Shaping a nanobody against a cupin protein

The starting design is a 120-residue nanobody that rests mainly against the loops of its target, a cupin type-2 domain-containing protein from Actinomycetota. All structures and all gains, losses and ties described here are computed estimates, not measurements.

Target: MAVIHADDARRSETPGGVMTTLASPTQGGASRALWKVEAKPGAEGPVHDFDVEQVWSWVAGAATVELGGERFEVTAGDTVVMPARTVRRVLADPATGYTAVVTAAAGARAFAADGTEYGVPPWIA

Starting nanobody: DVQLVESGGGLVQAGGSLGLSCAASGTISSLDLMGWYRQAPGKQREMVATSNVYFPPHYADSAKGRFTISRDNAKNTVYLQMNSLKPEDTAVYYCNYLDYKSVDSYDKYWGQGTQVTVSS

The two are predicted to dock like this:
Amino acid sequence: MAVIHADDARRSETPGGVMTTLASPTQGGASRALWKVEAKPGAEGPVHDFDVEQVWSWVAGAATVELGGERFEVTAGDTVVMPARTVRRVLADPATGYTAVVTAAAGARAFAADGTEYGVPPWIA
Amino acid sequence: DVQLVESGGGLVQAGGSLGLSCAASGTISSLDLMGWYRQAPGKQREMVATSNVYFPPHYADSAKGRFTISRDNAKNTVYLQMNSLKPEDTAVYYCNYLDYKSVDSYDKYWGQGTQVTVSS
Repeated sequence: MAVIHADDARRSETPGGVMTTLASPTQGGASRALWKVEAKPGAEGPVHDFDVEQVWSWVAGAATVELGGERFEVTAGDTVVMPARTVRRVLADPATGYTAVVTAAAGARAFAADGTEYGVPPWIA
Repeated sequence: DVQLVESGGGLVQAGGSLGLSCAASGTISSLDLMGWYRQAPGKQREMVATSNVYFPPHYADSAKGRFTISRDNAKNTVYLQMNSLKPEDTAVYYCNYLDYKSVDSYDKYWGQGTQVTVSS
């Protein structure tokens, strides 16, 4: 097993920012996925859930998290455990955006609130 | 209130191609999820393809490799390009839109449907 250098990490661009795969089944052969989210100031993330737990740790900026009917603010240093099958949306701070590192079990599948499957996102695959 | 208008259905020979479009209009809160479903006679409505602004498109196994969903967010329109059509693709095709009001509140809208008939 060798180091996964930052220049080799897979990047997935979205309208709200960039997802960088740090480790995953297809990047390093990991049994878990680890990725970085860099959200633009004011970006509104999608309403969705996953079939497995996610752990979000903020390393820069701030966000408002909507999770399972709760709404709260996070800043750098904060960590949120997002349970499986719990609808969420992450709203980037309008001035700073945010950077977070996120992990989940390999093969995590995303869903819309009505159960429509989105599949395994490329930053997790 | 949201209205969905499908177009592009028709009769096509097996092996042919057909393009569907669906335009959403009205009071739209968020444009997160649009998609295509179909219902053949005597069968339940099934997902064909879904599109949103954040995740890659998702396809049913029966559509993978033959169908392509795309969208034009400026026009609130979703498209379905269907290639290599087979008689078993014959169905009424419905556009669907999920309009989120909040994380826990959404409305689901359906179009009237457009008939696709694939002759052998």

Residues are numbered sequentially along each chain, without an antibody numbering scheme. In the binder's CDR2, F55 lies among target P46, H48, A110, Y118, P121 and W123, while Y54 hydrogen-bonds to the backbone of target E44. In CDR3, Y100 hydrogen-bonds to the backbone of target A113, and K108 forms a salt bridge with target D114. Framework residue Y37 adds a hydrogen bond to target T116. Every swap below is in the binder.

1. The first mutant combines L33F and H58A. In CDR1, L33 touches target T116 and Y118; in CDR2, H58 lies along target E117, Y118 and G119. If these swaps are made, binding is likely to be poorer. The mutant cannot be placed reliably, so its contacts are unknown. Alanine may give up useful surface, or phenylalanine may crowd its neighbours.

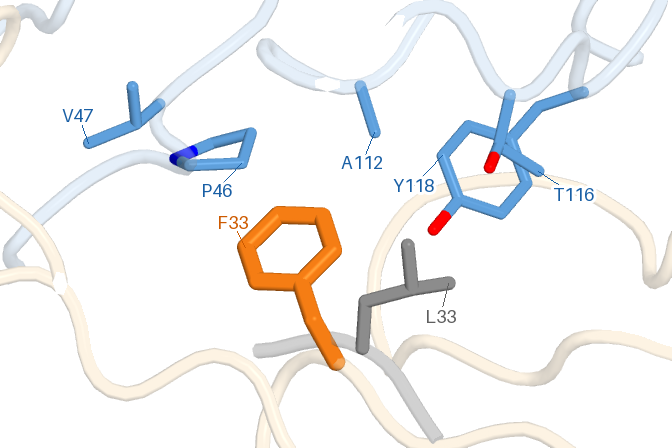
L33F near target T116 and Y118, with the old side chain in gray, the new one in orange and target residues in blue. These views use one predicted model apiece and draw its polar contacts as dashes; a bond that most other predictions lack is treated as absent in the text.

2. S102G and Y106W both alter CDR3, where S102 grazes target R89 and Y106 rests on target A113 and D114. With these swaps, the binder is predicted to bind worse than the starting design. Its position is uncertain. Glycine could loosen the loop, and tryptophan could be too broad for the site.

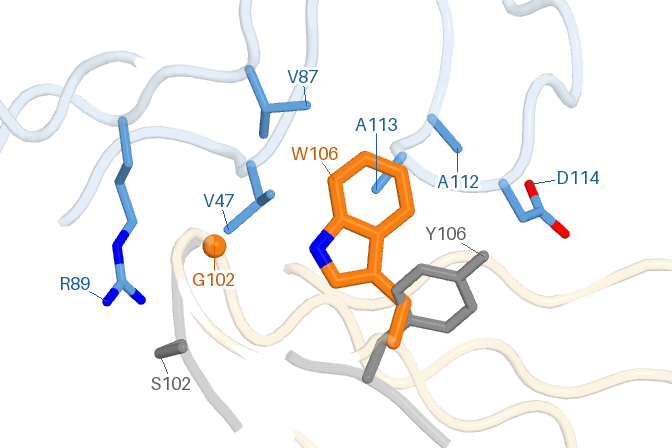
Y106W and S102G, overlaid on the earlier pose, with target R89, A113 and D114.

3. L33W and L98Y replace the leucine beside target T116 and Y118 and the CDR3 leucine against target D114. Built from the starting design, this mutant is a far weaker binder in the prediction. No dependable arrangement emerges. Two large rings may be more than this stretch of target loop can accommodate.

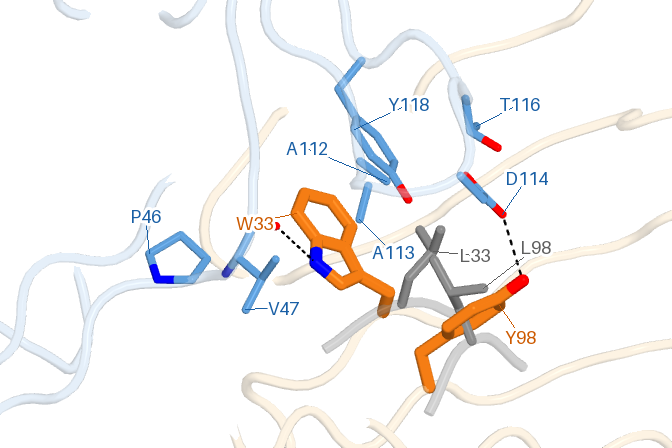
L33W and L98Y with target D114, T116 and Y118.

4. L98Y returns, now with D104E. L98 contacts target D114, while D104 in CDR3 only brushes target G69. At a glance, the pair seems to hurt predicted binding. The mutant has no settled placement. Tyrosine at 98 is common to two setbacks, which casts suspicion on its bulk without isolating it.

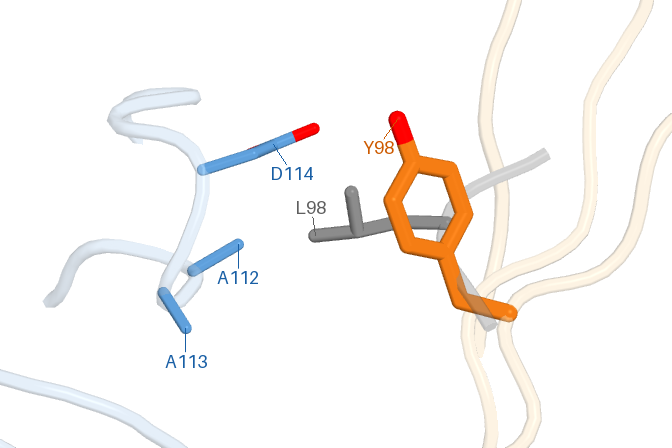
L98Y beside target A112, A113 and D114.

5. This mutant carries L33P, Y100I and K101Y. L33 meets target T116 and Y118, Y100 touches target V47 and A113 and bonds to the latter's backbone, and K101 has no lasting contact. The change hurts predicted binding. Although the geometry is unresolved, isoleucine lacks tyrosine's ring and hydroxyl and may not sustain the interactions at 100.

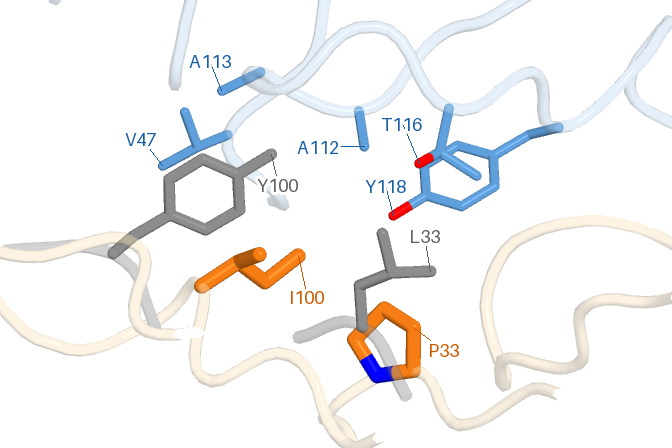
Y100I and L33P with target V47, A113, T116 and Y118.

6. F55L alters the ring lying among target P46, H48, Y118 and W123, and V103Y alters the CDR3 contact with target E66, V87 and R88. If both are made, binding is likely to be much poorer. No trustworthy complex results. Leucine may underfill a site lined with rings, while tyrosine may overfill the valine's place.

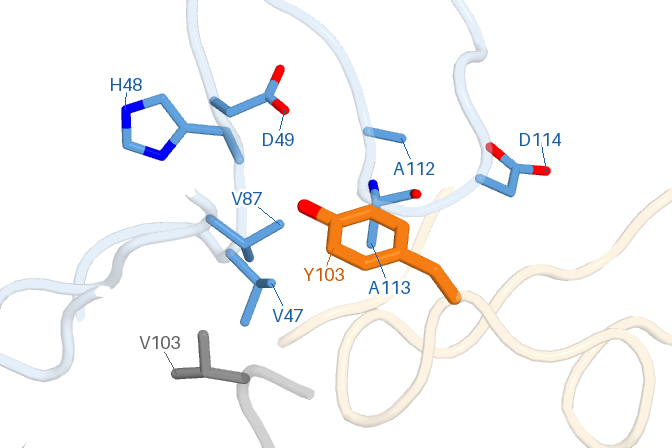
V103Y, overlaid on the earlier pose, with target V47, H48 and V87.

7. D32I changes a CDR1 residue with no regular target contact, and V103E changes the valine against target E66, V87 and R88. The binder is expected to bind far worse with these swaps. Its orientation is unclear. Glutamate might pair with target R88, but it also brings negative charge toward target E66 and gives up a nonpolar match to target V87.

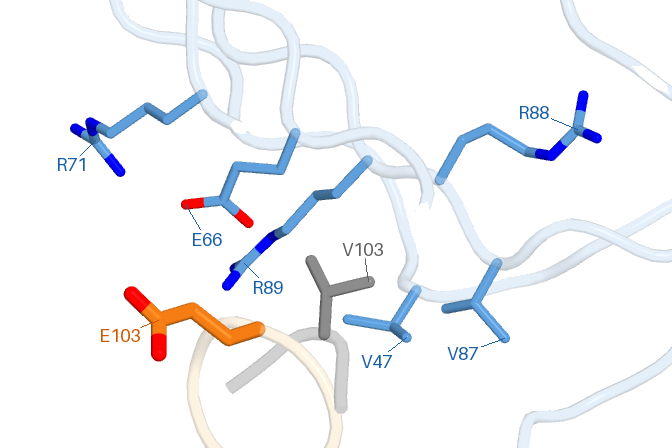
V103E among target E66, V87, R88 and R89.

8. F55N and Y100M replace two aromatics, one among target P46, H48 and W123, the other against target V47 and A113. Made from the starting design, this is a much weaker predicted binder. It finds no convincing placement. Small, polar asparagine and flexible methionine probably reproduce neither ring's broad contact.

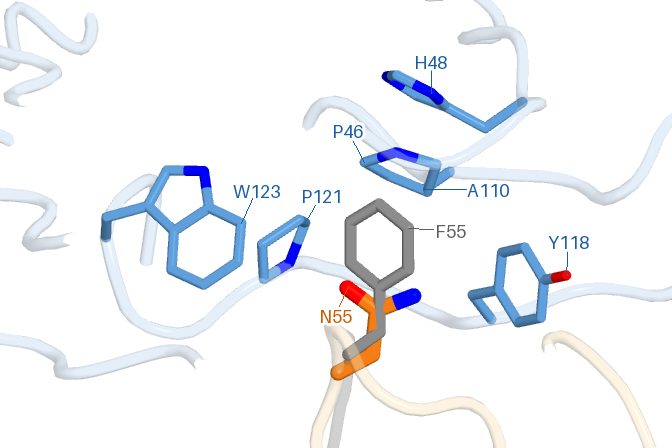
F55N, overlaid on the earlier pose, with target P46, H48, Y118 and W123.

9. T50S trims the CDR2 residue touching target T116, and L98P replaces the leucine on target D114. On first reading, the pair seems about neutral for predicted binding. S50 skims target T116, E117 and Y118, and P98 makes no steady contact. Binder L33 loses target T116, and binder Y106 loses target A113 and D114, but binder K101 gains a backbone hydrogen bond with target R89. That gain may offset the losses. The starting design remains the best design so far.

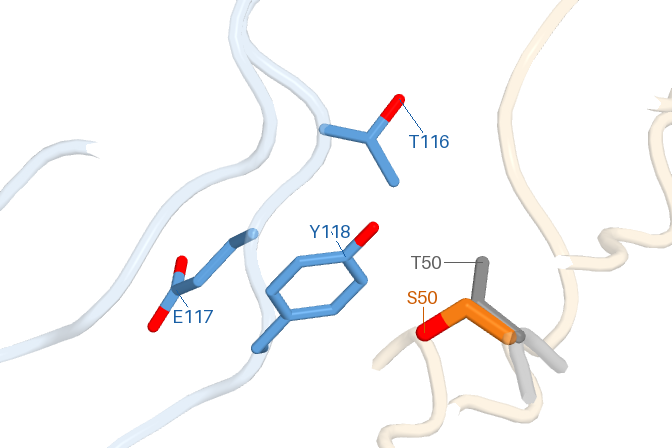
T50S beside target T116, E117 and Y118.

10. L33Y, Y54D and Y106K come together. L33 adjoins target T116 and Y118, Y54 covers target G45 and P46 while bonding to E44, and Y106 meets target A113 and D114. The change sharply hurts predicted binding. No pose can be trusted. Aspartate is a plausible culprit, being short and of the same charge as target E44, but the other swaps may contribute.

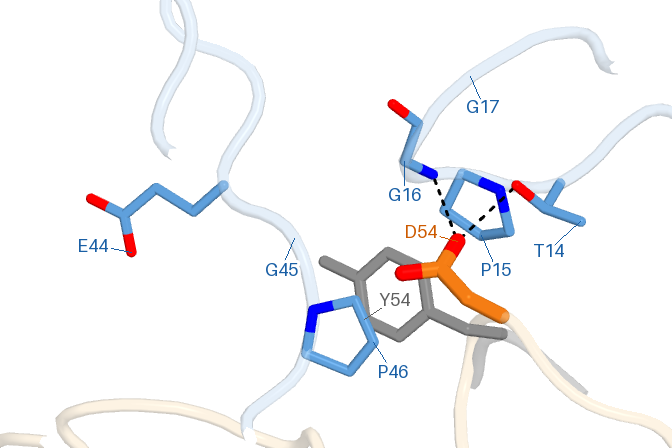
Y54D with target P15, E44, G45 and P46.

11. The swaps are D32W, L33V and Y54I. D32 has no stable partner, L33 contacts target T116 and Y118, and Y54 engages target E44 through P46. If they are made, binding is likely to be far poorer. The model leaves the placement in doubt. Isoleucine is nonpolar but has neither a flat face nor a hydrogen-bonding side chain, which may matter here.

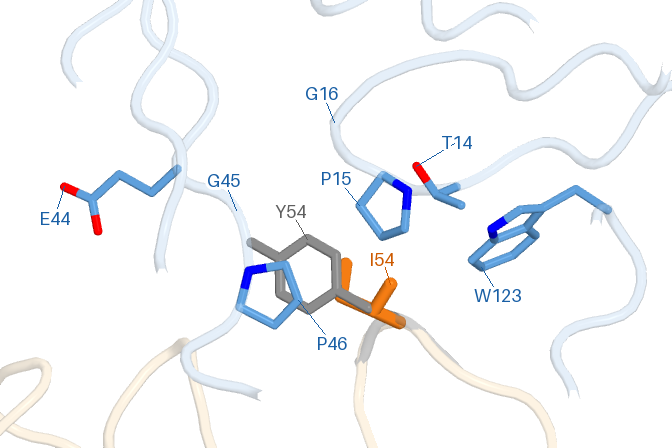
Y54I with target P15, E44, G45 and P46.

12. T50K and Y54K put lysines at the contacts with target T116 and with target E44 through P46. The binder is predicted to bind much worse. Again there is no reliable structure. A charge opposite to target E44 does not appear to suffice, perhaps because the tyrosine ring matters more, though lysine at 50 could also be responsible.

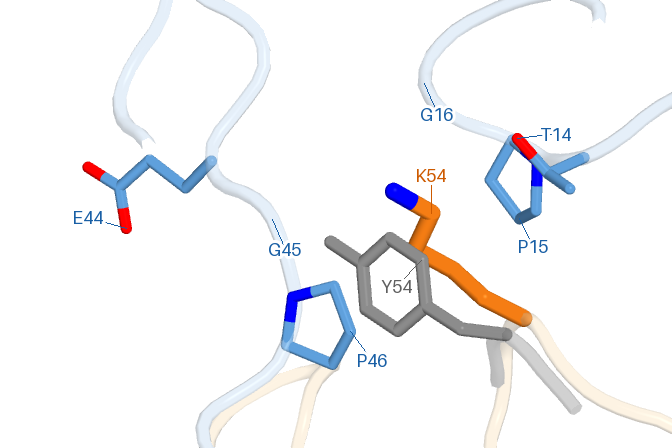
Y54K, overlaid on the earlier pose, with target E44, G45 and P46.

13. This mutant has L31R, H58Y and K101Y. Neither L31 nor K101 holds a steady contact, while H58 lies along target E117 through G119. Built from the starting design, it is the stronger predicted binder and becomes the best design so far. Y58 keeps those contacts and adds a hydrogen bond to target E117. R31 stays unengaged, Y101 grazes target R89, and binder T50 loses target T116. The new bond is the most evident explanation, though no swap is isolated.

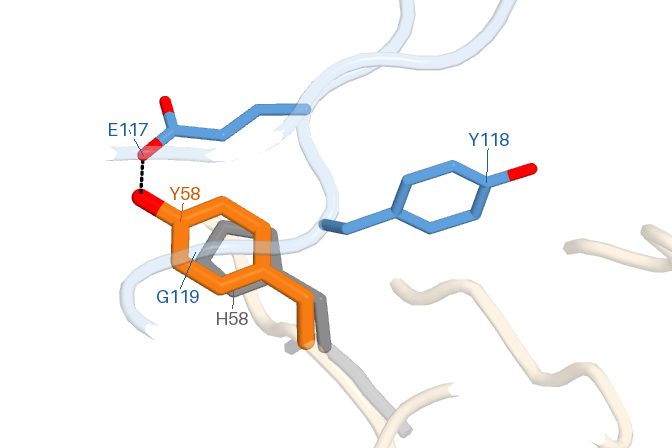
H58Y along target E117, Y118 and G119.

14. L33P and N52S are added to that design. L33 has been the neighbour of target T116 and Y118, and N52 in CDR2 also touches Y118. In brief, the pair seems to help predicted binding, and both swaps are kept. P33 only brushes target Y118, while S52 maintains its contact. The contacts do not explain the gain; smaller side chains may let the surfaces settle together. Since L33P and K101Y both work in this setting, Y100I becomes the main suspect in mutant 5.

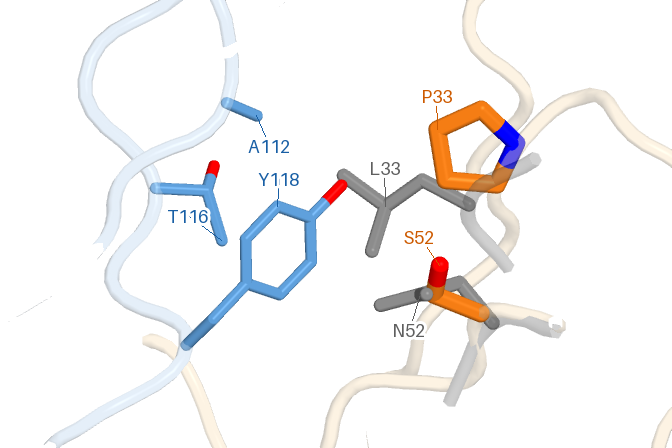
L33P and N52S with target A112, T116 and Y118.

15. Next come V53I and D104T. V53 in CDR2 touches target P15, and D104 lightly meets target G69. The change helps predicted binding and gives a new best design so far. I53 stays against target P15, and T104 now rests on target G68. Isoleucine may cover the proline more fully, and neutral threonine may approach the glycine loop more easily than a charged acid.

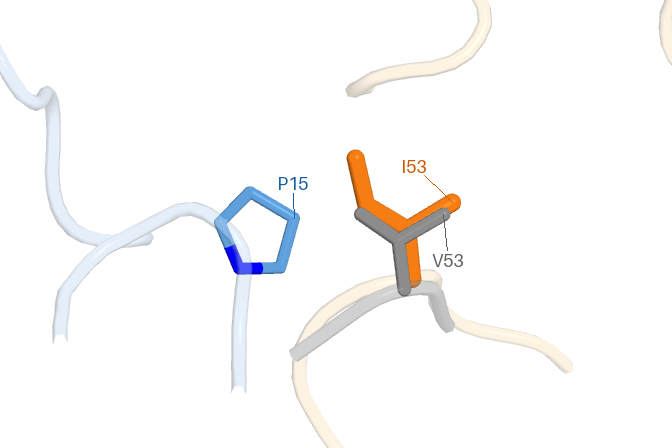
V53I against target P15.

16. S52M and Y58R replace the serine on target Y118 and the tyrosine that bonds to target E117 and lines Y118 and G119. If they are made, binding is likely to be much poorer than for the best design so far. The mutant cannot be positioned with confidence. Methionine may crowd target Y118, and arginine, despite complementing the charge of target E117, may not replace the ring.

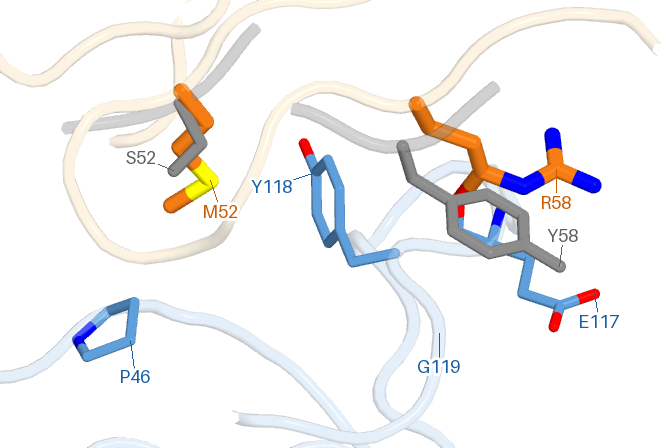
Y58R and S52M with target E117, Y118 and G119.

The best design overall is mutant 15, carrying L31R, L33P, N52S, V53I, H58Y, K101Y and D104T. It is predicted to bind far better than the start, and its modelled interface is confident.

Final nanobody: DVQLVESGGGLVQAGGSLGLSCAASGTISSRDPMGWYRQAPGKQREMVATSSIYFPPYYADSAKGRFTISRDNAKNTVYLQMNSLKPEDTAVYYCNYLDYYSVTSYDKYWGQGTQVTVSS

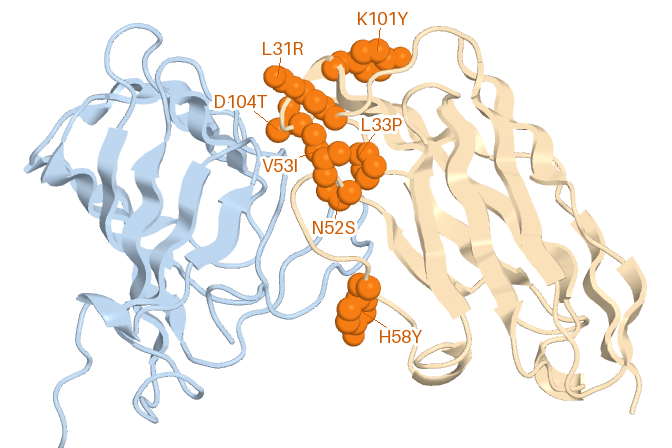
The whole final complex, with the target in pale blue, the binder in pale orange and side chains that differ from the start as orange spheres.

What does this target want? Because swaps always come in groups, the preferences at single positions are inferences. The predictions favor a binder with an aromatic core: F55 in the target's ring-lined site, Y54 over target G45 and P46, Y58 along target E117 through G119, and Y100 against target V47 and A113, with each tyrosine also making a hydrogen bond. The best design retains Y37 bonded to target T116, with T50 alongside, and K108 paired with target D114, supported by L98 and Y106.

Around this core, the predictions favor compact side chains: proline at 33 and serine at 52 near target Y118, isoleucine at 53 on target P15, valine at 103 against target V87, and threonine at 104 on target G68. They disfavor mutants that strip the core rings, put large aromatics at 33, 98 or 103, or introduce charge at 50, 54, 58 or 103, even when an opposite charge lies nearby on the target.